The starting design is an 86-residue minibinder modelled against DNA polymerase IV 1 from Enterobacterales. All structures and outcomes here are computed predictions, and none has been tested by experiment.

Target sequence: MFALIDVNGMYAACESAFRPDLASRAVCCLSNNDGAIVARNRLAKLAGLKMGEPYFKARPLIEAHNVAVFSSNYTLYASMSARFAAVVESLSSRVEQYSIDELFVDCRGMETAMNLEAFGHQLRREVQRHTTLTCGVGVSFTKTLAKLCNHAAKTWPATRGVVALTDERRLHKLMAILPAAEVWGVGRRISARLETMGIRTALDLMRADTRFIRSNFSVTLERTVRELRGEICFGLDENPATKQQIGGTAEFGKNRTLS

Starting binder: MKKYLTLEFRKDFVRKAVEAAGKSKYINGSKPELSVEALEKHFSKEELIVVLDVYIKMYKKAIKEGDIEKAKNLKKQIKKLLKKFQ

Here is the predicted structure of the unmutated complex.
Amino acid sequence: MFALIDVNGMYAACESAFRPDLASRAVCCLSNNDGAIVARNRLAKLAGLKMGEPYFKARPLIEAHNVAVFSSNYTLYASMSARFAAVVESLSSRVEQYSIDELFVDCRGMETAMNLEAFGHQLRREVQRHTTLTCGVGVSFTKTLAKLCNHAAKTWPATRGVVALTDERRLHKLMAILPAAEVWGVGRRISARLETMGIRTALDLMRADTRFIRSNFSVTLERTVRELRGEICFGLDENPATKQQIGGTAEFGKNRTLS
Amino acid sequence: MKKYLTLEFRKDFVRKAVEAAGKSKYINGSKPELSVEALEKHFSKEELIVVLDVYIKMYKKAIKEGDIEKAKNLKKQIKKLLKKFQ
Repeated sequence: MFALIDVNGMYAACESAFRPDLASRAVCCLSNNDGAIVARNRLAKLAGLKMGEPYFKARPLIEAHNVAVFSSNYTLYASMSARFAAVVESLSSRVEQYSIDELFVDCRGMETAMNLEAFGHQLRREVQRHTTLTCGVGVSFTKTLAKLCNHAAKTWPATRGVVALTDERRLHKLMAILPAAEVWGVGRRISARLETMGIRTALDLMRADTRFIRSNFSVTLERTVRELRGEICFGLDENPATKQQIGGTAEFGKNRTLS
Repeated sequence: MKKYLTLEFRKDFVRKAVEAAGKSKYINGSKPELSVEALEKHFSKEELIVVLDVYIKMYKKAIKEGDIEKAKNLKKQIKKLLKKFQ
């Protein structure tokens, strides 16, 4: 069993944490003083601000909705990320900080002592209590499945920010409604190739012949398929490899910072 | 518990986070104020003493640099913290 904890709108939330008059305002962060939007809180999303949009293009919406705009303060975000990680580490012995705003927890051996959905709610409460930061929590058999559960936790309010799925039927139902591109390690280029082969959903990918995937794609994608089936192929600090960063063609992973 | 949750480590993280938050660059309109009320639910008394120390240092720097708006806000927050420790 693995959990993924993912902070909502990390940079914007960090700026709000110290400023109570921002609690009810839309907040966004720019990559630099005149750069592009790299973080939004919920109200900024609702106002229509888009990730990656240049500040000058977003100005009309910013003014119309009284959006508070900050230049990114990575010293603050790194400090808050360290506190976020320390809180999670106080509740679990096996933690990987995957990015500035994402942590994996290895929950193997914990299932006998506690309900993992309740553990997910405990993580969410304690992180919020000690940092103000709101997070989504996904729990399942593998890191890949935990990321899918976390996507559901952040997408559907009825989840109350925690999705813990160990029931095969419910996991298949979730995978049936998610595109293959939502699977960790499956980028735009891999997804496009999969579609030409009739593999459109995460469920289609989970059901694909592993030898076919290994031969036509990679060992890494074959391991991802096995993880979708519930087989642990990535432990702590083991992630889908990507070397596509060398030409700017890499679309794998969610690591946006040098954390 | 991991070493990151010792009182010494938590105080160091608070010092760095509050100092960094005071340096955030606000791009449009009136600058949102730092506030001790935002912090008291999330930091222990020992950590809030560190916040007080940081606010005092930032206040002195704001006075030296002539940043009247920042100095007024920090003085207000320092007073609020001192009342809570009485």

The binder's first two helices sit around the target's F18, and the long loop between them runs along the target strand spanning A68 to S71. The binder's N-terminus and the start of its third helix meet the target helix carrying R83, A86 and E89. Each round mutates the best design so far, called the parent sequence.

Is S24→L worth synthesizing for tighter binding? No, it is predicted to bind far worse. In the binder's long loop, S24 hydrogen-bonds to the target's E15 and N73 while resting against F70. Leucine keeps the F70 contact but has no hydroxyl to offer, and both bonds disappear. This spot seems to need a small polar side chain.

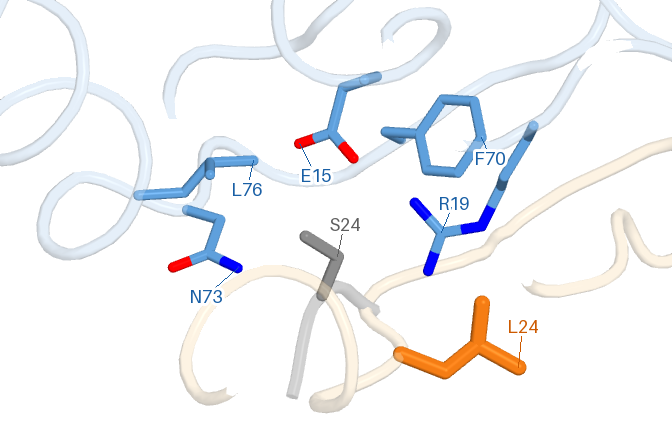
S24→L near the target's E15, F70 and N73, with the old side chain gray, the new one orange and target residues blue. Only one of the repeated predictions is pictured each time, with dashes for its possible hydrogen bonds; the discussion ignores those that don't recur across predictions.

Should Y26→L + I27→D go into the next design? No, the pair is expected to weaken binding. Further along the loop, leucine still lies against the target's A68 and F70 but loses the tyrosine's hydrogen bond to target R25. Aspartate keeps the backbone pairing with target V69 and adds hydrogen bonding to S71, yet gives up the isoleucine's contacts with N33, Y55 and F70. A charged group is probably a poor fit for that largely nonpolar patch, though either mutation could be responsible.

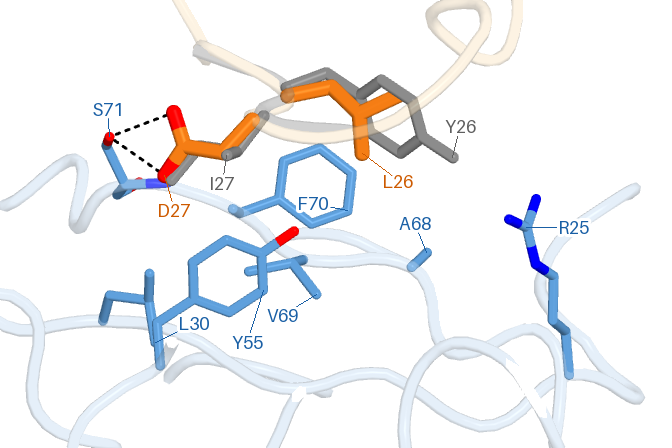
Y26→L + I27→D with the target's R25, Y55 and A68 to S71.

After Y4→E + L5→E, how well does the binder bind? Probably less well than before, by the prediction. Near the N-terminus, Y4 leans on the target's A86 and E89, and L5 on A86 and S90. Neither glutamate holds a steady contact. Lost hydrophobic contact could explain this, as could repulsion from the target's E89.

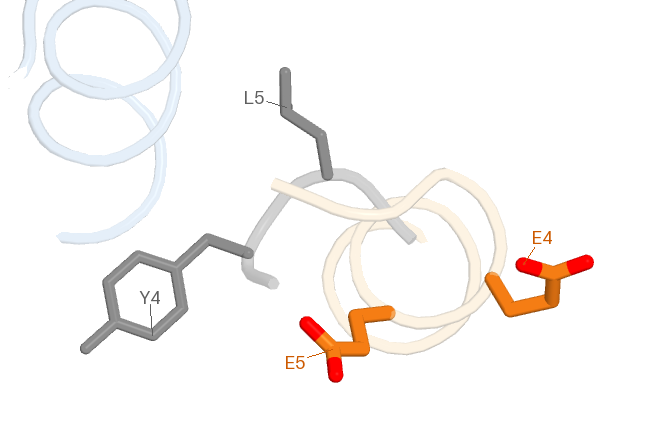
Y4→E + L5→E, with the old binder laid onto the new pose and no target residue close enough to draw.

Is the A21→S + K25→V variant worth making? Probably not, as predicted binding looks unchanged. In the first helix, serine keeps the alanine's contacts with the target's F18, L76 and R19 and adds a hydrogen bond to R19. In the loop, valine loses the lysine's bond to target N33 but preserves the backbone pairing with S71. The changes may cancel, or each may matter little.

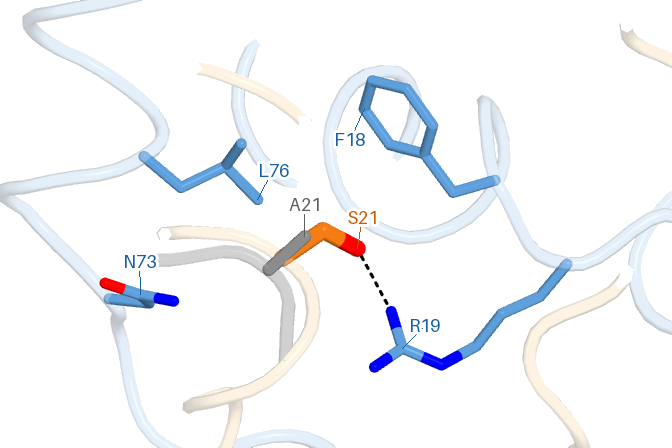
A21→S beside the target's F18, R19 and L76.

Should P32→E + L34→R be carried forward? No, they are predicted to undermine binding severely. Late in the long loop, P32 nestles against the target's R19, L22 and F70 and hydrogen-bonds to R19 through its backbone, while L34 also lies against R19. Glutamate only grazes the target's D21, and arginine puts a positive charge beside R19. The binder's A21 and S35 lose backbone bonds too, suggesting that the disturbance spreads.

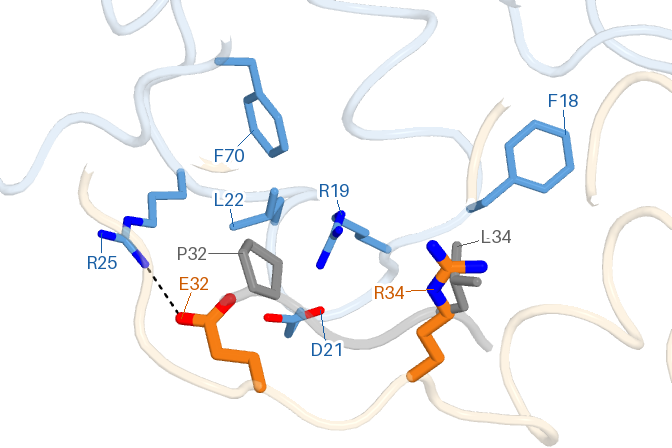
P32→E + L34→R with the target's F18, R19, D21, L22 and F70.

How well does the binder hold on after K25→R? About as well as before, the prediction suggests. Arginine repeats the lysine's hydrogen bond to the target's N33 and its backbone pairing with S71, adding some contact with that serine. Since valine was also tolerated, the backbone seems to matter more here than the side chain. The starting design remains the parent sequence.

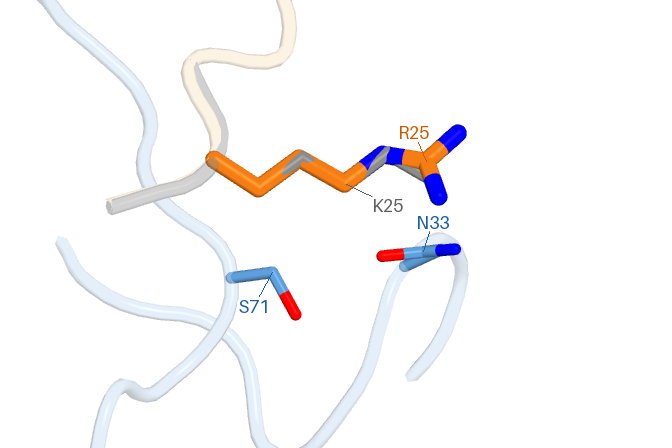
K25→R next to the target's N33 and S71.

Is Y4→K + E33→K worth synthesizing? Likely yes: predicted binding improves, and this becomes the parent sequence. K4 drops the tyrosine's contacts with the target's A86 and E89, and loop position 33 only brushes the target around F18 to D21, before and after. Elsewhere, the binder's L5 gains contact with target V87, and its L34 with F18. Positive charge may suit the nearby target acids E89 and D21, but the contacts don't settle the cause. Y4 appears dispensable, which points to L5 or the added negative charge in the earlier glutamate pair.

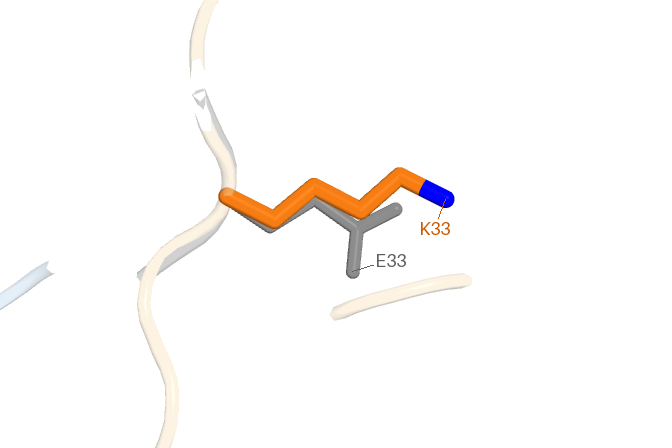
E33→K, with no target residue close enough to draw.

Should K2→Q + P32→V join the design? No, modelled binding gets worse. At the N-terminus, glutamine stays against the target's S90 and S92 and adds a hydrogen bond to the backbone of L91. Valine keeps the proline's contacts with target R19 and L22 but loses F70. Proline's rigid ring may help shape the loop, although the paired mutation leaves that uncertain.

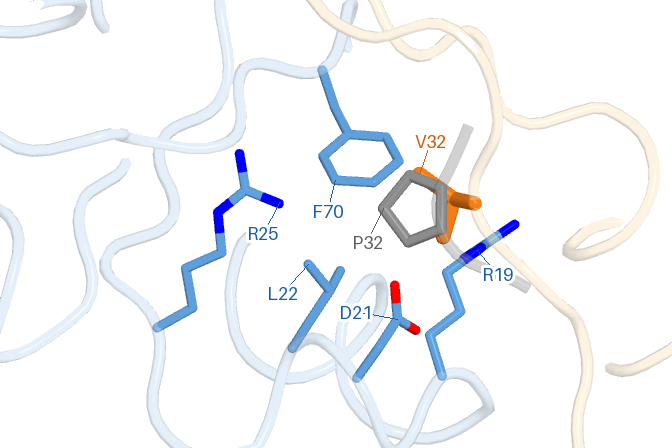
P32→V with the target's R19, L22 and F70.

Where does binding stand after K3→A + F43→I? It is predicted to be weaker. In the parent sequence, K3 forms a salt bridge and a backbone hydrogen bond with the target's E89. Alanine keeps no steady contact, although the binder's K4 takes up a salt bridge to E89. Position 43, just after the second helix, only skims target R83 with either side chain. The loss of K3's hold is the more visible change, but it isn't isolated.

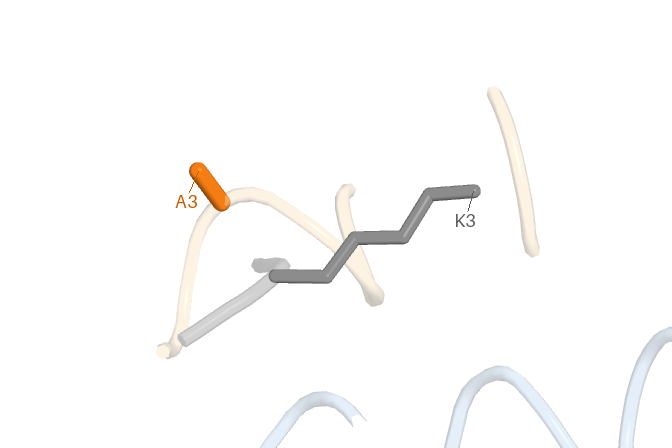
K3→A, with the old binder laid onto the new pose and no target residue close enough to draw.

Would E47→F be worth making? No, it is expected to bind much worse. From the binder's third helix, E47 forms a salt bridge with the target's R83. Phenylalanine has no charge to pair with the arginine and hardly reaches it. As a lone mutation, this is good evidence that the charge pair matters in the model.

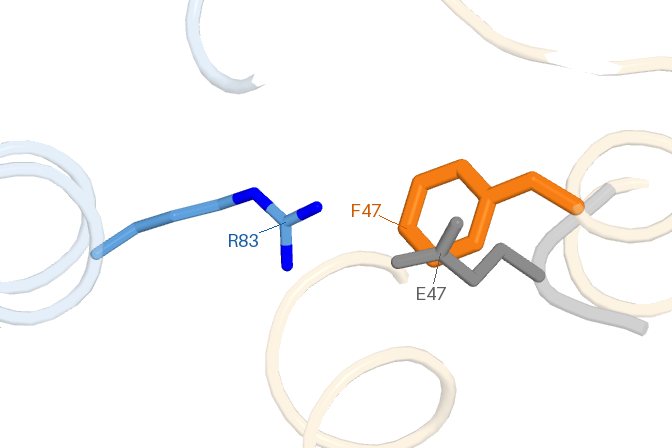
E47→F beside the target's R83.

Should P32→I + K41→R go forward? No, they are predicted to weaken binding. Isoleucine loses the proline's contacts with the target's R19, L22 and F70, and the binder's L34 and S35 slip from their contacts around F18 and R19. In the second helix, K41 only grazed target R129, and arginine makes no steady contact. Every proline replacement has fared worse, always with a partner mutation, which fits a role in holding the loop's shape.

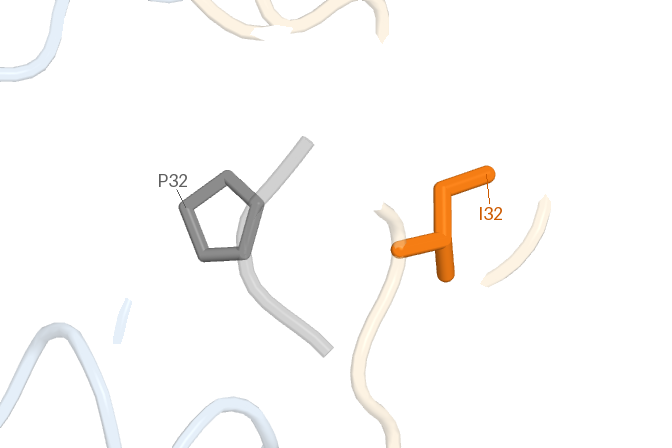
P32→I, with the old binder laid onto the new pose and no target residue close enough to draw.

After H42→I, how well does the binder bind? Probably better, according to the prediction, so this is the new parent sequence. At the end of the second helix, histidine hydrogen-bonded to the target backbone at Q128 and R129. Isoleucine gives up those bonds and settles against R129 and H130, while the binder's F9 gains contact with target R83 and its V36 with F18. A branched hydrophobic side chain seems to fit well enough to outweigh the lost bonds and some lost contact at binder P32 and L34.

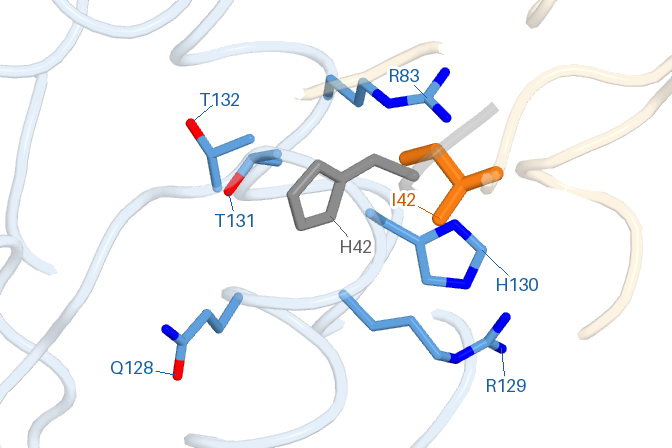
H42→I with the target's R83 and Q128 to T132.

Is F13→L + L39→M worth synthesizing? Likely yes: computed binding improves, and the pair enters the parent sequence. In the first helix, F13 lay against the target's S79, M80 and R83, whereas the smaller leucine meets A82 and R83. In the second, methionine keeps the contact with target F18 but lets go of T131 and T132. The binder's L34 and A38 now touch F18 as well, so the helices may seat better around that ring. Neither mutation can be credited alone.

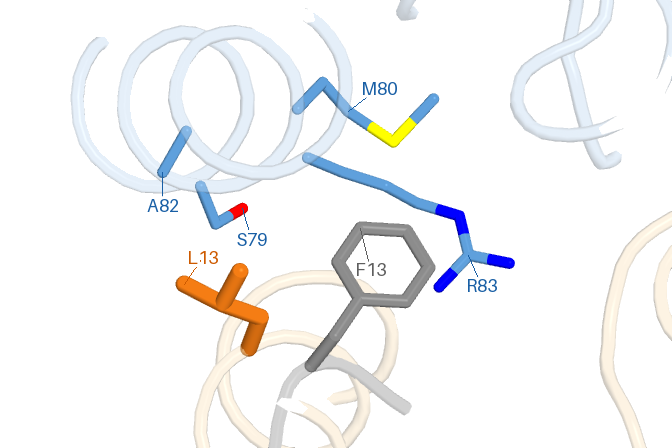
F13→L with the target's S79, M80, A82 and R83.

Should Q77→E be included? It is optional, since predicted binding seems unaffected. This position in the binder's fourth helix makes no steady target contact as either residue, and the parent sequence stays as it is.

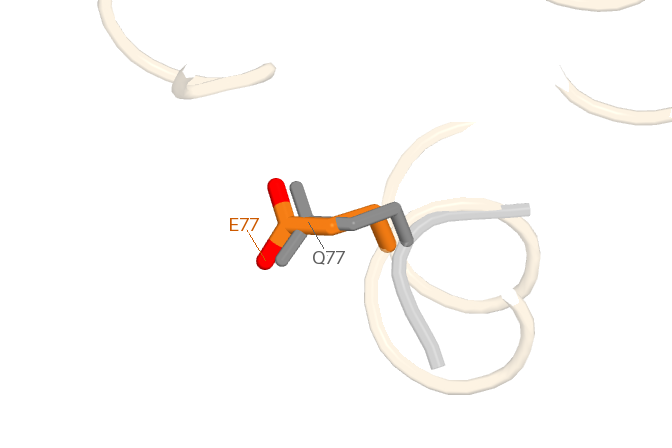
Q77→E, with no target residue close enough to draw.

The best design overall carries Y4→K + F13→L + E33→K + L39→M + H42→I. It is predicted to bind far better than the start, with a confidently modelled interface.

Final binder: MKKKLTLEFRKDLVRKAVEAAGKSKYINGSKPKLSVEAMEKIFSKEELIVVLDVYIKMYKKAIKEGDIEKAKNLKKQIKKLLKKFQ

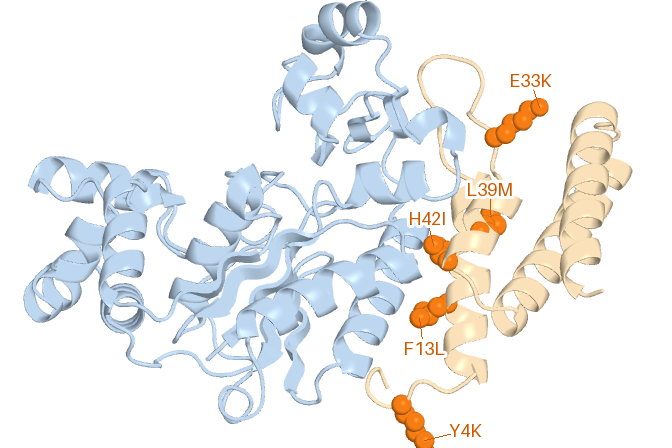
The final complex, with the target pale blue, the binder pale orange and side chains that differ from the start as orange spheres.

For this target, the predictions favor surrounding its F18 with hydrophobic side chains, here the binder's L34, A38, M39, I42 and F43, with L13 against target A82 and R83. They also favor well-placed polar partners: serine at binder position 24 for the target's E15 and N73, and glutamate at 47 for its R83. Bulky nonpolar replacements are best avoided at both.

With less certainty, because the evidence comes from paired mutations, they favor Y26 and a hydrophobic I27 along the target strand, proline at 32, and K3 and L5 near the target's E89 and A86. Acids at binder positions 4, 5 and 27 look risky, as does a positive charge at 34 beside the target's R19. Binder position 25 appears flexible as long as its backbone still pairs with the target's S71.